The surface this binder covers is a patch of aromatic and aliphatic side chains, contributed by a helix, a loop and the strand that follows, with serines and charged residues alongside. It belongs to a pyridoxamine 5'-phosphate oxidase N-terminal domain-containing protein from Alphaproteobacteria, and the binder is a 122-residue nanobody. Every structure and outcome here is computed, and none has been checked by experiment.

Target sequence: MSKRDPFRPVDAEARALARDLIDHATYAALAVIEQGHPSVSRIAFATDPGGAPLSLISDLSSHTTALEAQPDCALLVGEPSDRGDPLTHPRLTLQATACFIPRDSAEHPALRAHYLKQRPKAKLYIDFGDFRLVRFDVRLALLNGGFGRAYKLTAADLTMAP

Starting nanobody: EVQVVESGGGLVQPGGSLRLSCAASGFTVPFSRLYVGWYRQAPGNQHERVAIILPTGKTEYPDSVKGRFTISRDNAKNTGYLQMNSLKSEDTAVYYCATMELRDGDPGEPYWGQGTQVTVSS

Structure prediction before any mutation:
């Protein structure tokens, strides 16, 4: 019989914490499949206007090549603070599929502007030919709220509240 | 400590040419893995990128200098170059070299030189 901790029913507090973790993240750990093996790197992290995860990554980075070959990935947001037990600090795993945004797509100008509001230093390199915006289509989110609070959230649970 | 030093600026008449050099040292990765960029700033203006060369060797230019400026690099000498031809008075500015490491998703802060003055005047 499974000994996994049961997920709690999703409530408004869990949705708010997950949204807060996404909205305050400036970087994330990115897990990809590189030639059949897991690999983890750090990426800049932002959101699109609808609150979906968005990043800016270079074609010259190994994680970009990996995502082109296998777009299924995961993101971890919620860095532990310097104090206390890091394993009690809230964090969120986003199981997602990477969707690169072509420069000539109709949505690119708005996404570029929205990304730069969140990451103004990227103005220096966002227009380099090797950098691409990538949006992550979240399939499932696993919230650890700390102290035994575990939740399994759907993409709808992550939608920004009105 | 990473250092970036520009040279080759000066006074030139319209239609003339200059070649700027960008010597970089103290970086922890091979020079071939750096982005090298040339930027300029005229009084009262923000920095304008005038050339970038990617680690792959691909080059990119804005329309204001395309066809007149050429960026290149010599990875063995840790040096970038900007060849400026058909210079116009509008090209008068302080020219800066910037180098930038590729990092995971965020290349970090560029390292800037102190600049070299280019003056195009009759």
């Amino acid at each position: 019989m499974s000994k996994r901790d049961p997920f709690r029913p999703v409530d408004a507090e869990a949705r708010a914490l997950a949204r807060d973790l996404i909205d305050h993240a400036t970087y994330a750990a990115l897990a990809v499949i590189e030639q059949g093996h897991p690999s983890v790197s750090r990426i800049a992290f932002a959101t699109d206007p609808g609150g979906a995860p968005l990043s800016l990554i270079s074609d010259l980075s190994s994680h970009t090549t990996a995502l082109e070959a296998q777009p299924d990935c995961a993101l971890l947001v919620g860095e532990p603070s310097d104090r206390g037990d890091p394993l009690t600090h809230p964090r969120l795993t986003l199981q997602a599929t990477a969707c690169f945004i072509p420069r000539d797509s109709a949505e690119h100008p708005a996404l570029r502007a929205h990304y730069l509001k969140q990451r103004p230093k990227a103005k220096l390199y966002i227009d380099f030919g090797d950098f691409r915006l990538v949006r992550f289509d979240v399939r499932l989110a696993l919230l650890n709220g700390g102290f035994g609070r575990a939740y399994k959230l759907t993409a709808a649970d992550l939608t920004m509240a009105p | 400590e990473v250092q970036v030093v520009e040279s080759g600026g000066g006074l030139v008449q319209p239609g003339g040419s200059l070649r700027l050099s960008c010597a970089a040292s103290g970086f922890t990765v091979p020079f071939s893995r750096l982005y090298v960029g040339w930027y300029r700033q005229a009084p009262g203006n923000q920095h304008e990128r005038v050339a970038i060369i990617l680690p792959t060797g691909k080059t990119e230019y804005p329309d204001s200098v395309k066809g007149r400026f050429t960026i290149s690099r010599d990875n063995a000498k840790n040096t970038g170059y900007l060849q400026m031809n058909s210079l116009k008075s509008e090209d008068t500015a302080v020219y800066y070299c910037a180098t930038m490491e590729l990092r995971d998703g965020d290349p970090g802060e560029p390292y800037w030189g102190q600049g070299t003055q280019v003056t195009v005047s009759s």

Residues are numbered sequentially along each chain, not by an antibody scheme. In the starting model, the nanobody's Y35 in CDR1 meets target residues S58, F128, D130 and F131. CDR2 lies against the target's L60 and its loop from F128 to D130, while CDR3 reaches across L124, Y125 and F131 and out to S41. Framework residues also lean on the target's L124 and F128. Each trial makes one substitution in the working design, meaning the best design so far, and is judged against it.

The first trial is P107L in CDR3, where the proline rests against the target's Y125 and F131. Predicted binding is stronger, and the leucine enters the working design. It keeps both neighbors and also reaches target F128, so it probably fills the space among these rings better. The surrounding loop adjusts too: binder L102 meets target S58, binder G105 makes a backbone-to-backbone hydrogen bond with target A44, and binder D106 gives up its salt bridge to target R119.

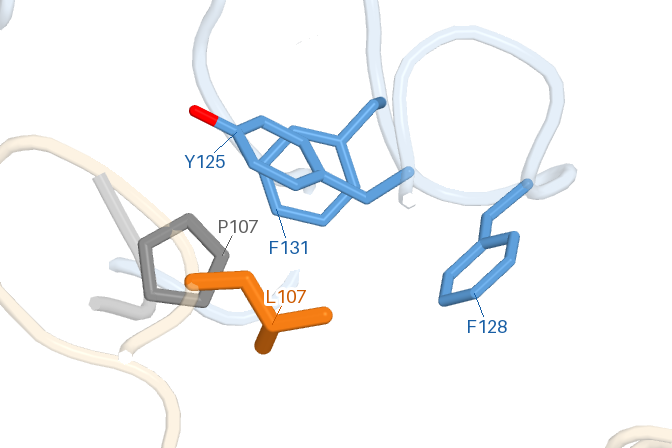
P107L, with the old side chain in gray, the new one in orange, and target residues Y125, F128 and F131 in blue. Throughout, dashed lines are the polar contacts of just the one model drawn; the text follows the consensus of the predictions, so the two can differ.

Y35H changes the CDR1 tyrosine, which touches the target's F128, D130 and F131 and hydrogen bonds to D130. The variant is expected to be a weaker binder, so the tyrosine stays. Histidine retains the hydrogen bond and the contact with F128 but no longer reaches F131, and the bond between binder G105 and target A44 disappears. The smaller, more polar ring seems to do only part of the tyrosine's job.

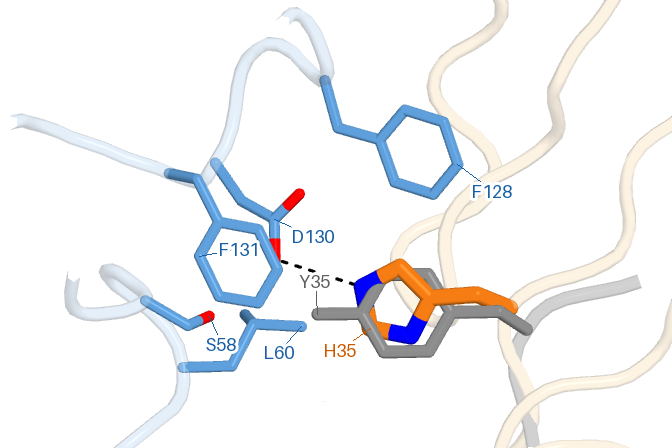
Y35H among target residues S58, L60, F128, D130 and F131.

Y35V replaces the same tyrosine, with its ring against target F128 and F131 and its bond to D130, by a short branched side chain. Predicted binding is far weaker, and the substitution is dropped. The nanobody no longer has a reliable modelled position, so there are no new contacts to interpret. A plausible cause is that valine offers neither a broad ring nor a hydrogen-bonding group.

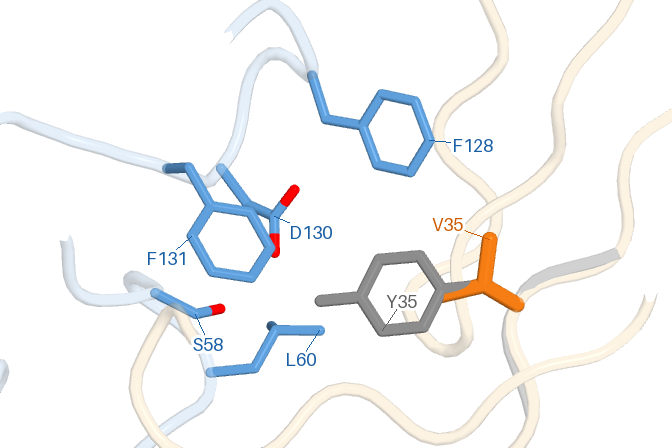
Y35V laid onto the earlier design's pose, with target residues S58, L60, F128, D130 and F131.

In CDR3, L102Q alters a leucine that sits against the target's S58 and L60. This is predicted to be damaging, and the leucine is retained. Glutamine finds a hydrogen bond to target S61 but loses the leucine's contacts. A polar group must shed water to form such a bond, which may be why the trade does not repay the lost nonpolar contact.

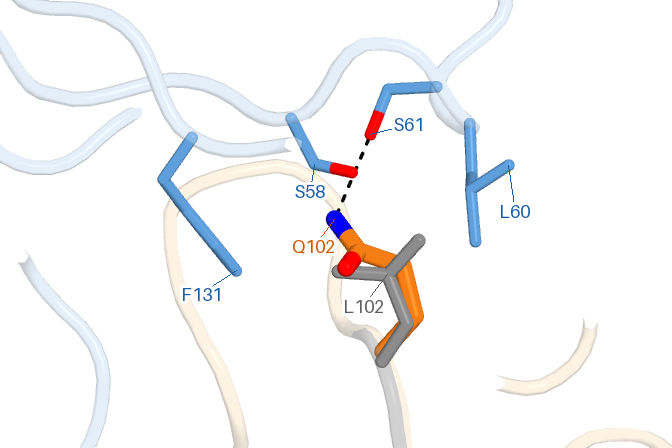
L102Q beside target residues S58, L60, S61 and F131.

D104Y puts a large ring in place of a CDR3 aspartate that lies along the target's S41 and R42. Predicted binding weakens, leaving the working design as it was. The tyrosine only grazes target R42, S61 and H63, and neighboring binder G105 loses its backbone bond to target A44. The ring probably finds no snug site here and disturbs the loop.

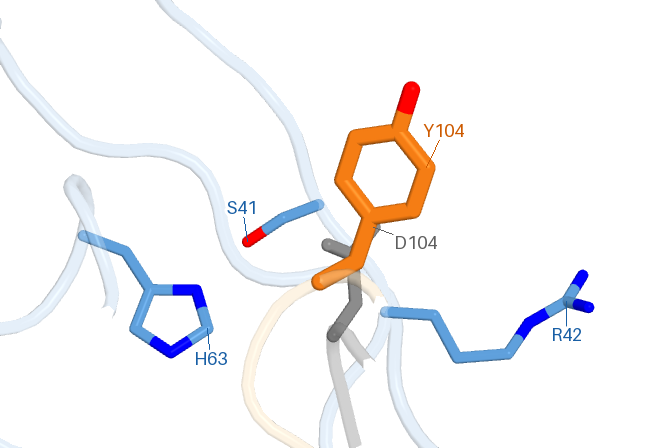
D104Y with target residues S41, R42 and H63.

Over in CDR2, E60S shortens a glutamate that hydrogen bonds to the backbone of target G129. The substitution is predicted to be tolerated, with no real gain, and is not carried forward. Serine makes no lasting contact with the target, which suggests that the glutamate's hydrogen bond is worth little on balance.

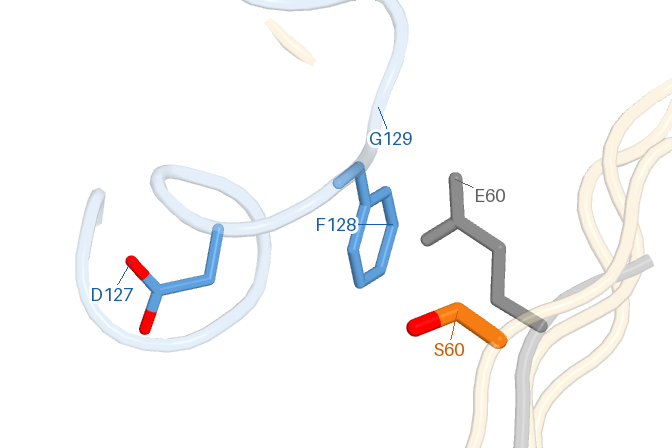
E60S near target residues D127, F128 and G129.

D104T returns to the aspartate beside target S41 and R42, this time with a small neutral residue. Predicted binding is about the same, and the aspartate remains. Threonine just brushes target R42 and H63. Since it gets by with so little contact, the earlier cost of tyrosine more likely comes from bulk than from removing the negative charge.

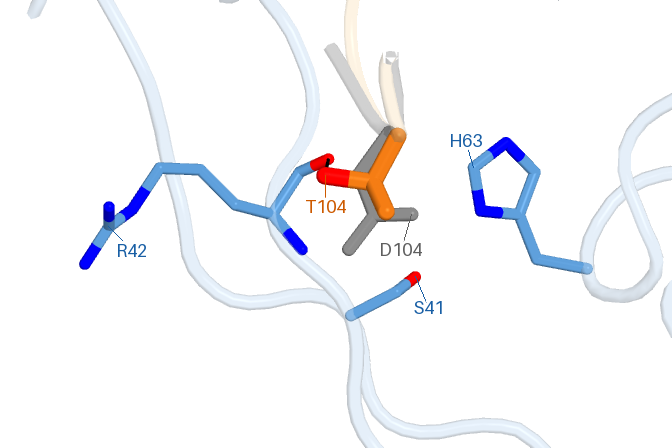
D104T with target residues S41, R42 and H63.

T56V swaps a hydroxyl for a methyl group on a CDR2 threonine that touches the target's L60. The variant is expected to bind about as well as the working design, which keeps its threonine. Valine touches L60 too, so the hydroxyl appears to be dispensable.

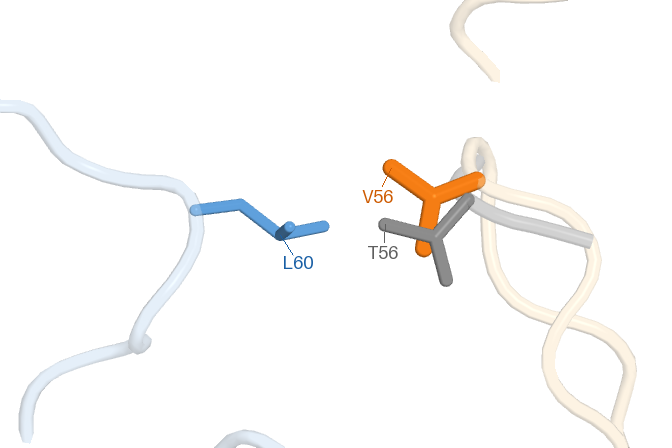
T56V next to target residue L60.

T56F places a much larger side chain at that same contact with target L60. Again predicted binding is essentially unchanged, and threonine stays. The phenylalanine meets L60 and gains no other partner. This position probably lies at the rim of the interface, where there is room for extra bulk but little for it to bury.

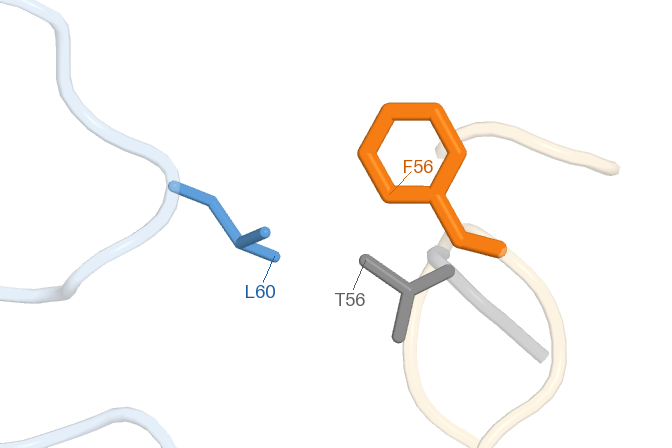
T56F next to target residue L60.

L107I moves the branch point of the CDR3 leucine that contacts target Y125, F128 and F131. The change is predicted to be advantageous, and isoleucine joins the working design. It touches Y125 and F131 but not F128. Meanwhile binder L102 gains contact with target F131 as binder Y35 loses it, and the bond from binder G105 to target A44 goes. These contacts do not readily explain the gain, though branching closer to the backbone may favor a useful loop shape.

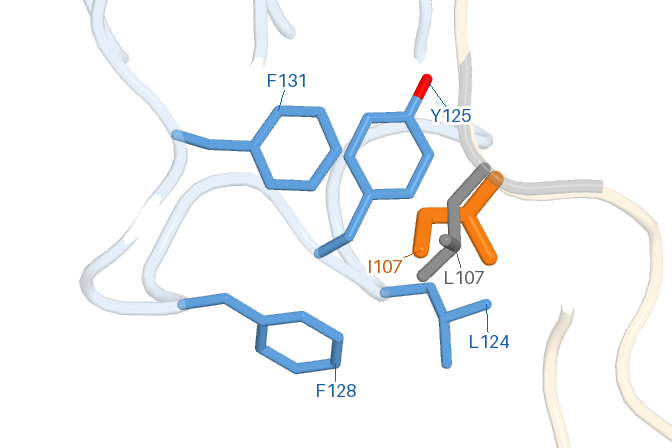
L107I among target residues L124, Y125, F128 and F131.

L54N gives CDR2 a polar residue of similar size where leucine leans on the target's D130. The result is a weaker predicted binder, and it is set aside. Asparagine hydrogen bonds to D130 and touches target F128, while binder D106 loses contact with target Y125. The local contacts look reasonable, so the cause is uncertain. As at binder position 102, a new hydrogen bond may not make up for a leucine's nonpolar surface.

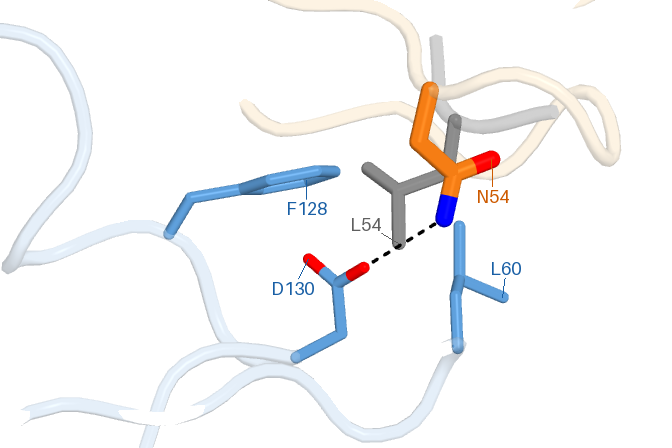
L54N with target residues L60, F128 and D130.

Nearby, I52D introduces a charge where a CDR2 isoleucine lies against target F128. Predicted binding is weaker, so the isoleucine is kept. Aspartate still touches F128, but contacts shift widely. Binder Y35 gains a hydrogen bond to target S58 and contact with F131, and framework Y39 bonds to the backbone of target L124. The binder's E60, M100 and L102 let go of target G129, L124 and F131, respectively. The likely problem is a carboxylate pressed against a nonpolar ring, in a target loop that already carries the acidic D127 and D130.

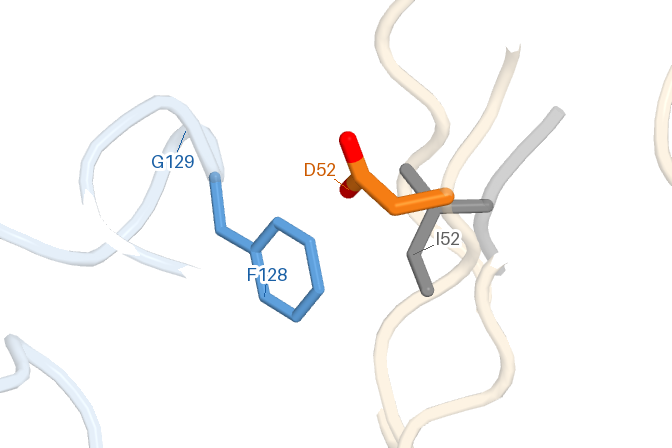
I52D beside target residues F128 and G129.

I107F puts an aromatic ring where the CDR3 isoleucine meets target Y125 and F131. This is predicted to be damaging, and isoleucine holds its place. Phenylalanine touches both rings and target F128 as well. Binder Y35 picks up target S58, L60 and F131, but binder L102 loses F131 and binder D106 loses Y125. Leucine reaches the same rings as phenylalanine and also trails isoleucine, so shape seems to matter more here than reach.

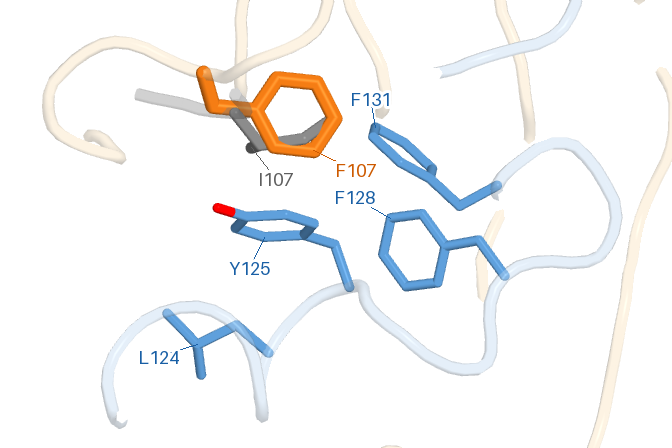
I107F among target residues L124, Y125, F128 and F131.

G108I adds a side chain at the adjacent CDR3 position, where glycine has no consistent contact with the target. The variant is expected to be a stronger binder and becomes the working design. The new isoleucine nestles against target Y125, F128 and F131, while binder I107 and D106 release Y125. Binder D104 forms a salt bridge with target R42, binder G105 moves its backbone bond from target R42 to A44, and binder D106 meets target I57. Covering the aromatic patch is the likely benefit, perhaps helped by the reseated loop.

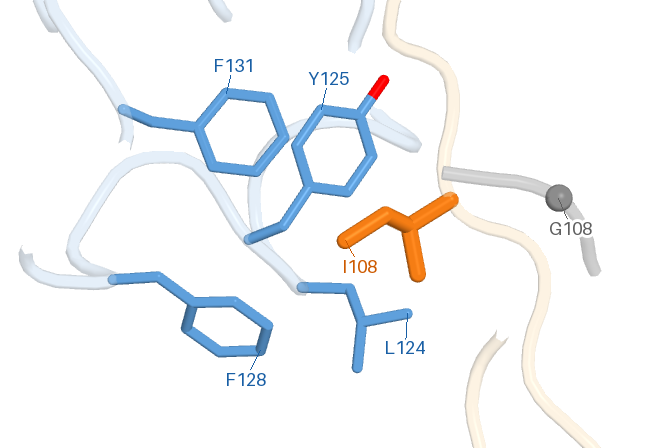
G108I among target residues L124, Y125, F128 and F131.

Y35M substitutes a flexible nonpolar chain for the CDR1 tyrosine, which now touches target L60, F128 and D130 and still hydrogen bonds to D130. Predicted binding falls sharply, and the tyrosine remains. As with valine, no trustworthy placement of the nanobody emerges. Histidine's milder penalty suggests that this site needs a ring that can also hydrogen bond, and that hydrophobicity alone is not enough.

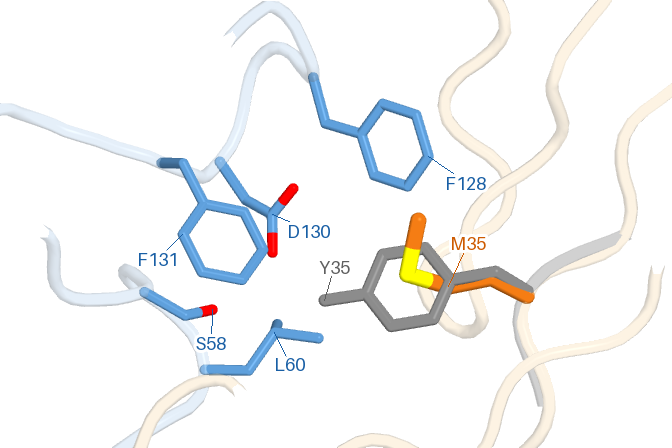
Y35M laid onto the earlier design's pose, with target residues S58, L60, F128, D130 and F131.

The best design overall differs from the start by P107I, reached by way of leucine, and G108I. It is expected to be a far stronger binder than the starting nanobody, and its interface is modelled with confidence.

Final nanobody: EVQVVESGGGLVQPGGSLRLSCAASGFTVPFSRLYVGWYRQAPGNQHERVAIILPTGKTEYPDSVKGRFTISRDNAKNTGYLQMNSLKSEDTAVYYCATMELRDGDIIEPYWGQGTQVTVSS

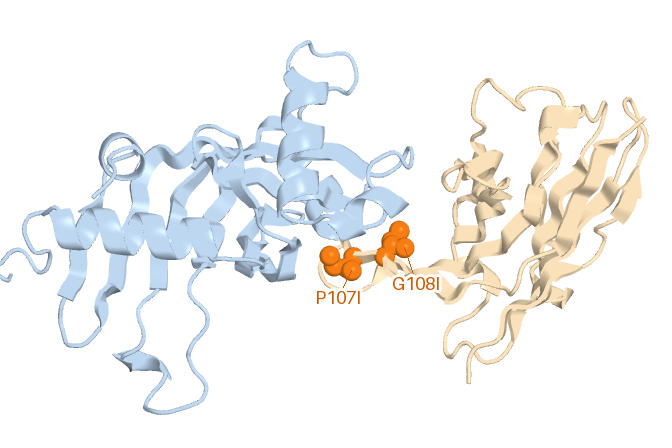
The final complex, with the target in pale blue, the binder in pale orange, and the side chains from P107I and G108I as orange spheres.

What the predictions favor against this target is nonpolar cover for its Y125, F128 and F131, together with a hydrogen-bonding ring beside its D130. On the binder, that means isoleucine at 108 to lie on the aromatic patch, isoleucine at 107 in preference to proline, leucine or phenylalanine, and tyrosine at 35, the most sensitive position tested. Aliphatic side chains are favored over the polar alternatives tried at binder positions 52, 54 and 102. In the final model, binder R49, M100 and P110 add cover over target F128 and L124, while D104, G105 and D106 make polar links to target R42, A44, S58, S61 and H63, though of these binder residues only D104 is varied in the trials.

Binder positions 56 and 60 look permissive, and 104 accepts threonine, at least before its salt bridge forms. The predictions argue against replacing Y35, placing an acidic residue at 52, putting bulky rings at 104 or 107, or trading the leucines at 54 and 102 for polar side chains, even ones that make a new hydrogen bond.